The starting design is a nanobody (VHH) modelled against an arrestin-like N-terminal domain-containing protein from a Micrarchaeota archaeon. All structures and mutational effects here come from computation, not experiment. Residues are numbered sequentially along each chain, without an antibody numbering scheme.

Target: MVFGIGEGSMDLQLDRTDVKSGGRITGKLKLNLNKPKEAKGLYVRLMGERRVTRRGKKRKETVYNYVQQLGGEKTYESGEYTFELKVPEKTEVEKKMGEGMAGAVVGVAKTLGVLEPVRYYVKANLDVPMSLDISKTVEIAVL

Starting design: QVQLVESGGGLVQPGRSLRLSCAASGYKVRLYKTAWYRQAPGKQRELVASISINGSTDYADSVKGRFTISRDNGKNTVYLQMNSLKPEDTAVYYCNVDDNDYWGQGTQVTVSS

Computed backbone of the complex, before any changes:
Amino acid sequence: MVFGIGEGSMDLQLDRTDVKSGGRITGKLKLNLNKPKEAKGLYVRLMGERRVTRRGKKRKETVYNYVQQLGGEKTYESGEYTFELKVPEKTEVEKKMGEGMAGAVVGVAKTLGVLEPVRYYVKANLDVPMSLDISKTVEIAVL
Amino acid sequence: QVQLVESGGGLVQPGRSLRLSCAASGYKVRLYKTAWYRQAPGKQRELVASISINGSTDYADSVKGRFTISRDNGKNTVYLQMNSLKPEDTAVYYCNVDDNDYWGQGTQVTVSS
Repeated sequence: MVFGIGEGSMDLQLDRTDVKSGGRITGKLKLNLNKPKEAKGLYVRLMGERRVTRRGKKRKETVYNYVQQLGGEKTYESGEYTFELKVPEKTEVEKKMGEGMAGAVVGVAKTLGVLEPVRYYVKANLDVPMSLDISKTVEIAVL
Repeated sequence: QVQLVESGGGLVQPGRSLRLSCAASGYKVRLYKTAWYRQAPGKQRELVASISINGSTDYADSVKGRFTISRDNGKNTVYLQMNSLKPEDTAVYYCNVDDNDYWGQGTQVTVSS
């Protein structure tokens, strides 16, 4: 049995898709529902992920995850939600990678596959019980 | 993406219990919805139980009262306690996080006399 198909969608409209580290990402979440829907919560989050290669296998590692609850457990209708998410300060390693540093330490780490840049995403989801969430993800650049 | 390792399956007689584990790495289980699915031979994968970010749980009608999903944030693991097992519960059980497209190997549960 397939649940949730054709039940609704959401759209993320960020004011901009790039931001300086330590800054803020702002935008709107538009929820488009075919009919009112019970859900456990409505969330928006800023995620940072790093790809790590170990023994030839690629893995994703979450290095940042800030979740903002926009709504609790209730019946949701179509609507708009504004949000503001704090963007983390880059680590010293991330700062050096972004500056194009060719130092032996950074170069060796990249060659061995232990150091990958962090990719940042804004993701929103409506947590629908016993069904797939209604969700949307947008990649952003942290400068 | 996310690394999930299912374990705890086995061959058991009807009426017995098993506890399945979903050990996670690369994310914190407290920040995502996690769900258990099962797939019997020749059937489509079906949702069995879920635990939401807020800790709320939900179950398929076929397992209500017999199965319990829980989360241990300290061990970064989600569990499925399966009591009063029936032959109809025979399947490969999978855990899934955040409605991800990626599936692990699962853990086989066989309920047979």

The binder's Gln1 and Gly26 form backbone hydrogen bonds with a target strand at Lys60 and Thr62. In CDR1, Leu31 and Tyr32 meet target Arg45 and Asn65, while Lys33 forms salt bridges with target Asp127 and Asp133. CDR2 lies against target Lys40, Tyr43, Asp127 and Met130, and CDR3 reaches target Lys123, Leu132 and Asp133. Each step mutates the parent sequence, meaning the best design so far.

## Step 1: Position 99

Asp99→His has no predicted effect on binding. In CDR3, Asp99 rests on target Leu132 and hydrogen bonds to the backbone of Asp133, but also brings its negative charge close to that acidic residue. Histidine makes no lasting contact. Losing the attractions and the repulsion together may leave the balance even. The parent sequence is unchanged.

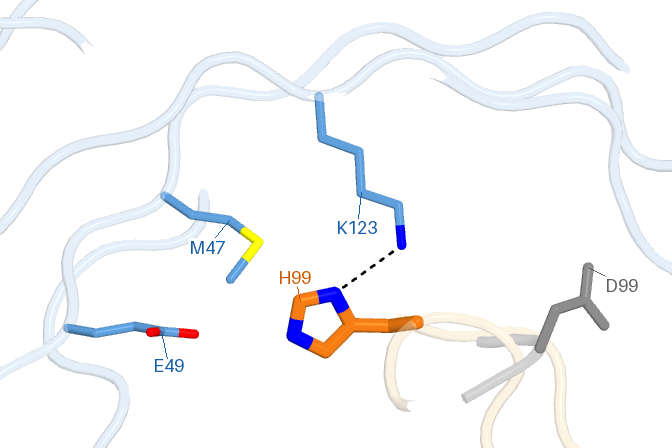
Asp99→His near target Met47, Glu49 and Lys123, with the old binder laid onto the new pose, the old side chain gray, the new one orange and target residues blue. Each close-up shows one of several predicted models, with close polar atoms joined by dashes; only those that persist from model to model count as bonds in the text.

## Step 2: Position 50

The binder receives Ser50→Asn, and the predicted outcome is an improvement in binding. Ser50 of CDR2 only grazes target Met130, whereas asparagine hydrogen bonds to that residue's backbone. The longer side chain probably brings a polar group within reach of the target loop. Asn50 joins the parent sequence.

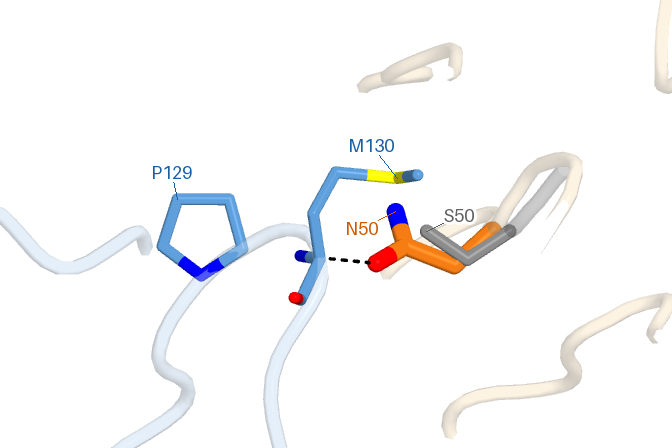
Ser50→Asn beside target Pro129 and Met130.

## Step 3: Positions 27 and 59

Bearing Tyr27→Asp/Tyr59→His, the binder is predicted to bind the target more strongly. Tyr27 of CDR1 hardly meets target Thr62, but the compact aspartate settles against it and hydrogen bonds to Asn65. Position 59 in CDR2 merely brushes target Met130 with either side chain, while the binder's Asn50 now rests on that methionine. The contacts point toward position 27, although this step cannot separate the mutations. Both are carried forward.

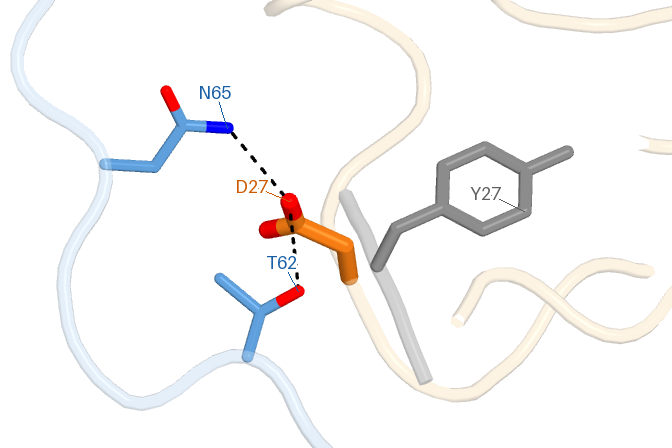
Tyr27→Asp beside target Thr62 and Asn65.

## Step 4: Position 99

Asp99→Val likely makes the binder neither tighter nor looser than the parent sequence. Valine gives up the aspartate's contacts with target Leu132 and Asp133 and only skims Lys123. The binder's neighboring Asp98 also loses its salt bridge to Lys123. Since histidine is tolerated too, Asp99 seems to contribute little overall. The mutation is not kept.

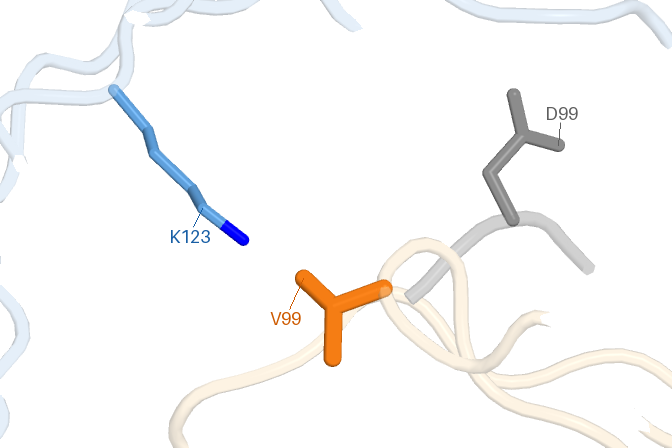
Asp99→Val near target Lys123, with the old binder laid onto the new pose.

## Step 5: Positions 27 and 58

Put simply, Asp27→His/Asp58→Leu is expected to make the binder stick much less tightly. No reliable pose emerges, so only the old contacts can guide an explanation. Asp27 engages target Thr62 and Asn65, and Asp58 of CDR2 forms a salt bridge with target Lys40 while lying against Pro129 and Met130. Leucine cannot supply that charge, and histidine may fit the first site poorly. Either mutation could be responsible, and both are discarded.

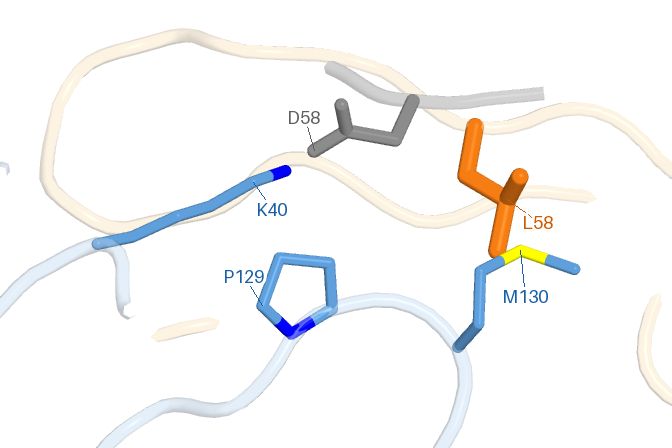
Asp58→Leu with target Lys40, Pro129 and Met130.

## Step 6: Positions 52 and 59

Ser52→Asp/His59→Tyr is computed to be highly unfavorable. The model cannot place this variant with confidence. In the parent sequence, Ser52 of CDR2 touches target Lys40 and hydrogen bonds to Asp127, so an aspartate here would face another negative charge. That repulsion is a plausible cause, given how little position 59 touches the target, but the return to tyrosine is not tested alone. Neither mutation is retained.

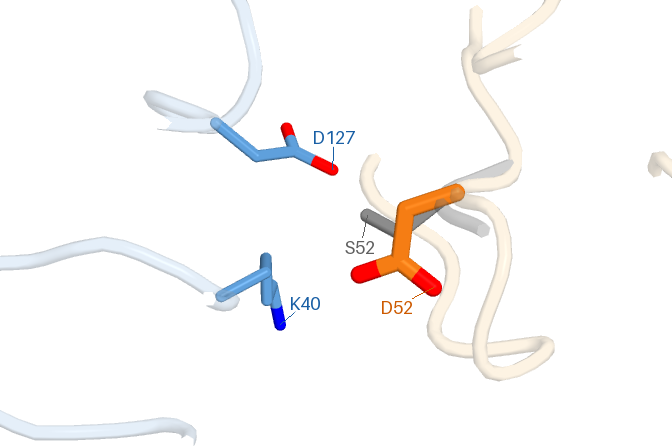
Ser52→Asp near target Lys40 and Asp127, with the variant laid onto the earlier design's pose.

## Step 7: Positions 52 and 99

With Ser52→His/Asp99→Asn, modelled binding improves. His52 preserves the hydrogen bond to target Asp127, and its ring lies against Lys40, Asp127 and Pro129, covering more surface than serine. Asn99 trades the contacts at target Leu132 and Asp133 for a hydrogen bond to Ser135, and removes a repulsive charge.

Elsewhere in the binder, Asp98 takes over the hydrogen bond to the Asp133 backbone and Gln1 gains a backbone hydrogen bond to Thr62, while Ser56 lets go of Lys40 and Asp58 of Pro129. Both mutations make chemical sense, and their shares of the gain are unknown. Both enter the parent sequence.

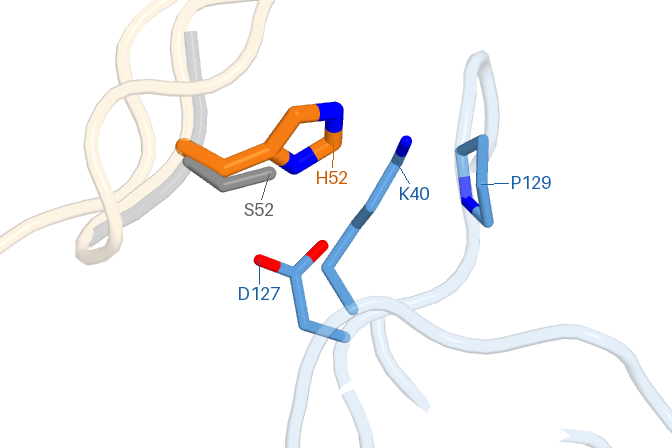
Ser52→His among target Lys40, Asp127 and Pro129.

## Step 8: Position 53

Carrying Ile53→Leu, the binder is predicted to bind far less strongly. Both isomers rest on target Tyr43 from CDR2, so the local contact does not explain the loss. Farther away, the binder's Asp27 and Leu31 lose their contacts with target Asn65, and Gln1 loses its bond to Thr62, although Asp98 gains a salt bridge to Arg45. Isoleucine's branching close to the backbone may help seat the binder in a way that leucine cannot. Ile53 stays.

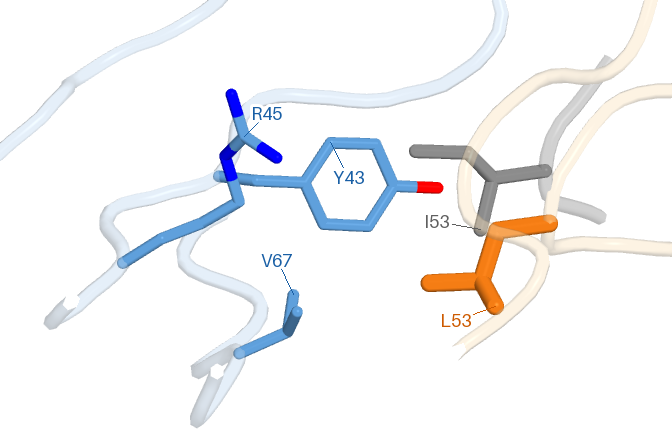
Ile53→Leu with target Tyr43, Arg45 and Val67.

## Step 9: Positions 27 and 52

Asp27→Tyr/His52→Phe likely yields a much looser binder. There is no dependable pose to inspect. Phenylalanine keeps a ring at position 52 but cannot hydrogen bond to target Asp127, and tyrosine puts a bulky group where aspartate fits against target Thr62 and Asn65. The damage cannot be assigned from this pair alone, and the parent sequence stands.

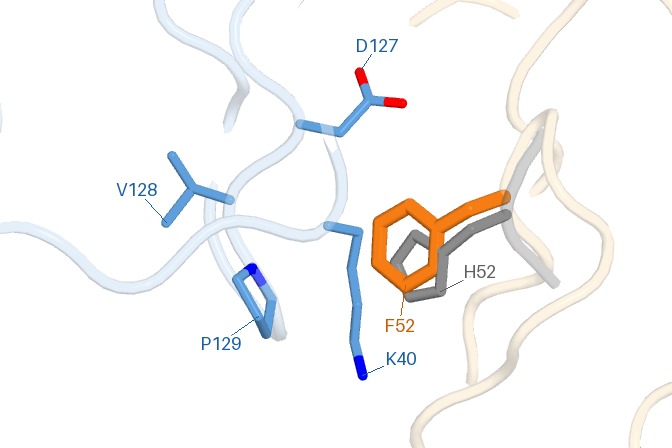
His52→Phe with target Lys40, Asp127, Val128 and Pro129.

## Step 10: Position 27

On its own, Asp27→Tyr is expected to make the binder stick much less tightly. Tyrosine finds no stable contact to replace those with target Thr62 and Asn65. The binder's Asp58 also loses its salt bridge to Lys40, and Gln1 and Asp98 lose hydrogen bonds to Thr62 and Asp133. Tyr32 gains packing on Arg45 and Asn65, and Asp98 pairs with Lys123, evidently without compensating.

This result supports a role for Asp27 in the gain at step 3. It could also account for step 9, leaving the effect of Phe52 unknown. Asp27 is retained.

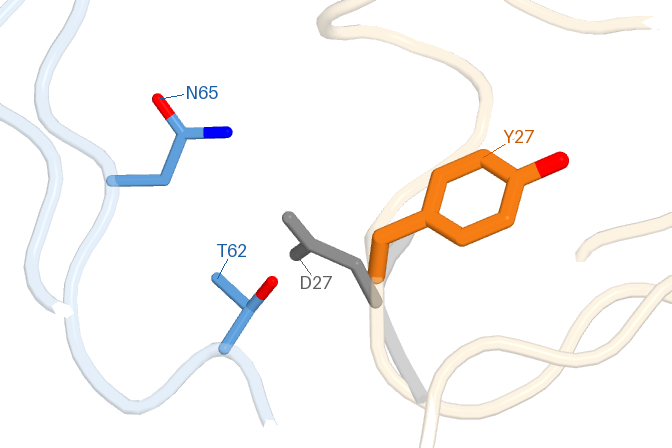
Asp27→Tyr beside target Thr62 and Asn65.

## Step 11: Positions 52 and 53

His52→Gln/Ile53→Tyr is predicted to be strongly unfavorable. The variant finds no convincing pose. Glutamine can hydrogen bond but lacks the ring that lies against target Lys40, Asp127 and Pro129. Tyrosine adds bulk opposite target Tyr43, at a position where even leucine is poorly tolerated. Either change may disturb CDR2, and neither is adopted.

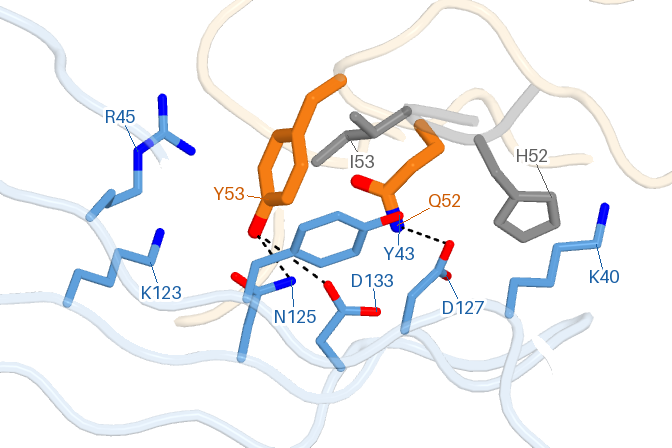
His52→Gln/Ile53→Tyr with nearby target residues, including Lys40, Tyr43 and Asp127.

## Step 12: Position 54

The mutation Asn54→Arg brings a large decline in computed binding. Asn54 of CDR2 hydrogen bonds to the backbone of target Lys40, whereas arginine only grazes Gln69 and the pose shifts. The binder's Val29 and Tyr32 find new packing, but the hydrogen bonds from Gln1 to Thr62, Asp27 to Asn65 and Leu31 to Arg45 disappear. A long, positive side chain probably suits this spot beside a lysine poorly. The parent sequence keeps Asn54.

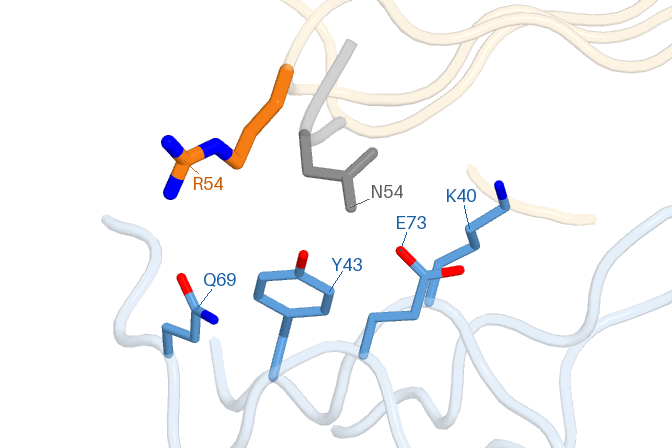
Asn54→Arg with target Lys40, Tyr43, Gln69 and Glu73.

## Step 13: Position 31

With Leu31→Val, the binder is predicted to bind less strongly. Leu31 of CDR1 hydrogen bonds through its backbone to target Arg45, and its side chain spans Asn65 and Val67. The shorter valine keeps the bond and the Val67 contact but no longer reaches Asn65. The binder's Asp58 also loses its salt bridge to Lys40, while regaining contact with Pro129. Leucine's reach appears useful, and it stays.

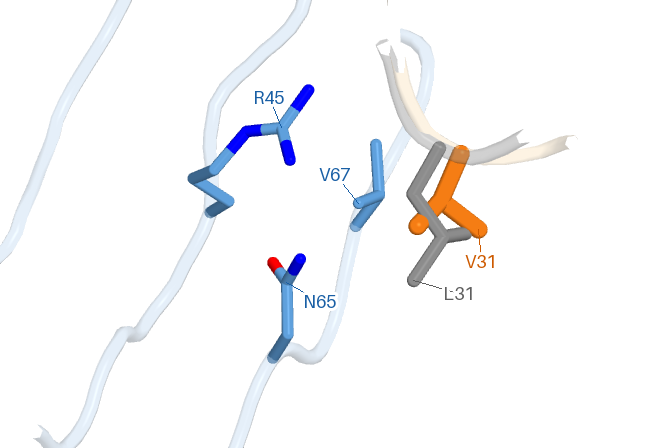
Leu31→Val with target Arg45, Asn65 and Val67.

## Step 14: Positions 31 and 32

Leu31→Ile/Tyr32→Trp likely makes a far looser binder than the parent sequence. Trp32 replaces tyrosine's hydrogen bond to target Asn65 with broad packing on Tyr43, Arg45, Val67 and Asn125. However, the pose moves, Ile31 has no persistent contact, and the binder's Asp27 leaves Thr62 and Asn65. The large indole may gain its surface by displacing the rest of CDR1, though isoleucine could also be at fault. Both mutations are dropped.

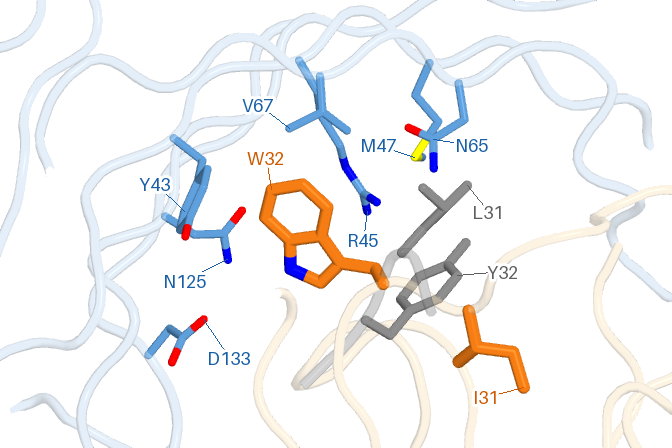
Leu31→Ile/Tyr32→Trp with target residues including Tyr43, Arg45, Asn65 and Val67.

## Step 15: Positions 31 and 58

Leu31→Ser/Asp58→Asn is expected to loosen the binder's hold. Ser31 keeps the backbone hydrogen bond to target Arg45 but loses the packing on Asn65 and Val67. Asn58 still lies on target Met130 but, being neutral, forms no salt bridge with Lys40. Either loss could explain the decline, and the parent sequence is unchanged.

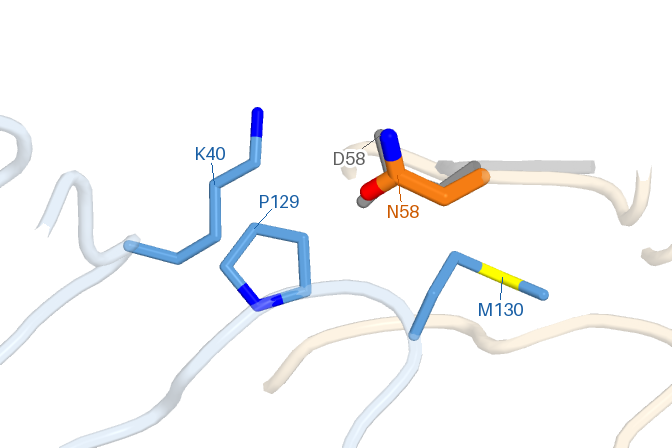
Asp58→Asn with target Lys40, Pro129 and Met130.

## Step 16: Position 27

Asp27→Asn is unfavorable for predicted binding. Asparagine keeps the packing on target Thr62 and the hydrogen bond to Asn65, and even adds a hydrogen bond to Thr62, so the contacts do not explain the result. Charge may matter as well as size, since a carboxylate is a stronger hydrogen bond acceptor than an amide. Asp27 remains.

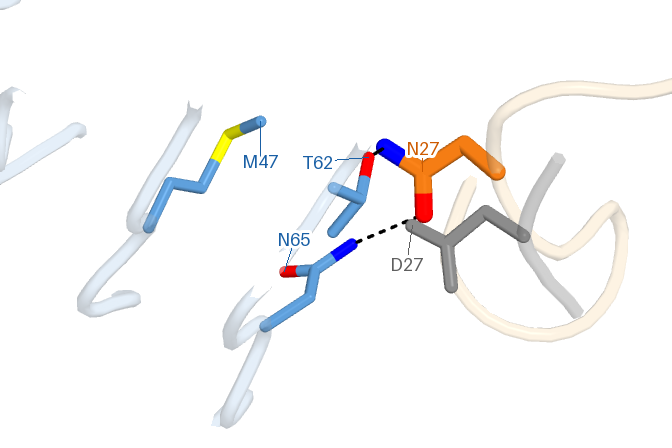
Asp27→Asn with target Met47, Thr62 and Asn65.

## Step 17: Position 50

The binder receives Asn50→Asp, and computed binding improves. Both side chains rest on target Met130 and hydrogen bond to its backbone, so the contacts show no clear cause. The carboxylate may accept that bond more strongly than the amide, while retaining the reach that serine lacks. Asp50 is carried forward.

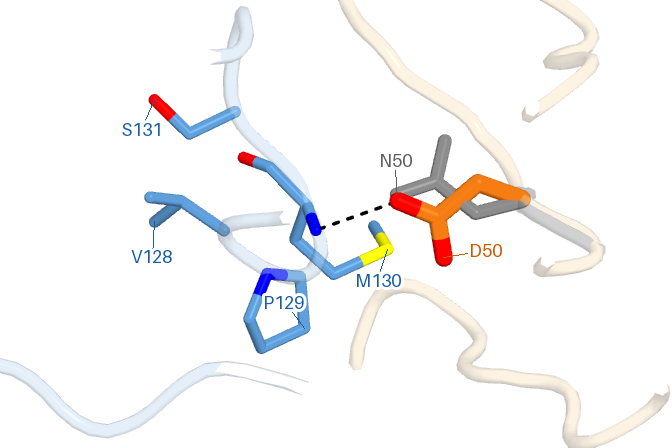
Asn50→Asp beside target Val128, Pro129, Met130 and Ser131.

## The resulting design

The best design differs from the start by Tyr27→Asp/Ser50→Asp/Ser52→His/Tyr59→His/Asp99→Asn. Its interface is modelled with confidence, and its predicted binding is far better than that of the starting design.

Final design: QVQLVESGGGLVQPGRSLRLSCAASGDKVRLYKTAWYRQAPGKQRELVADIHINGSTDHADSVKGRFTISRDNGKNTVYLQMNSLKPEDTAVYYCNVDNNDYWGQGTQVTVSS

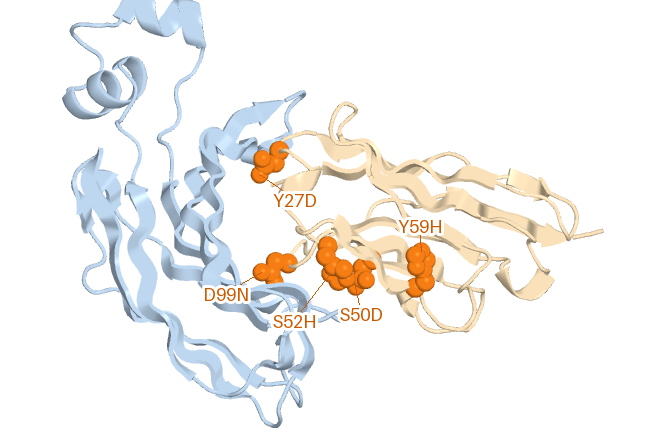
The whole final complex, with the target pale blue, the binder pale orange and the side chains that differ from the start as orange spheres.

## What the target wants

Along the target strands, the predictions favor backbone hydrogen bonds from binder Gln1 and Gly26 to Lys60 and Thr62, and a short, acidic side chain at position 27 facing Thr62 and Asn65. They prefer leucine's reach at position 31, with Tyr32 hydrogen bonding to target Asn65. Isoleucine suits position 53 against target Tyr43, and asparagine is preferred to arginine at 54.

At the target loop around Met130, the favored design uses aspartate at position 50 to bond to the backbone, and histidine at 52 to combine packing with a hydrogen bond to Asp127. Binder Lys33 pairs with target Asp127 and Asp133, and binder Asp58 with target Lys40. Lys33 is never mutated, however, and positions 32, 52 and 58 change only in pairs, so their individual value is less certain. Position 99 appears tolerant, and position 59 contributes little direct contact.

The predictions argue against tyrosine or asparagine at 27, shortening Leu31, leucine at 53 and arginine at 54. More tentatively, they discourage an acid at 52, loss of the charge at 58, and larger side chains at 32 or 53, where added bulk may unseat the rest of the interface.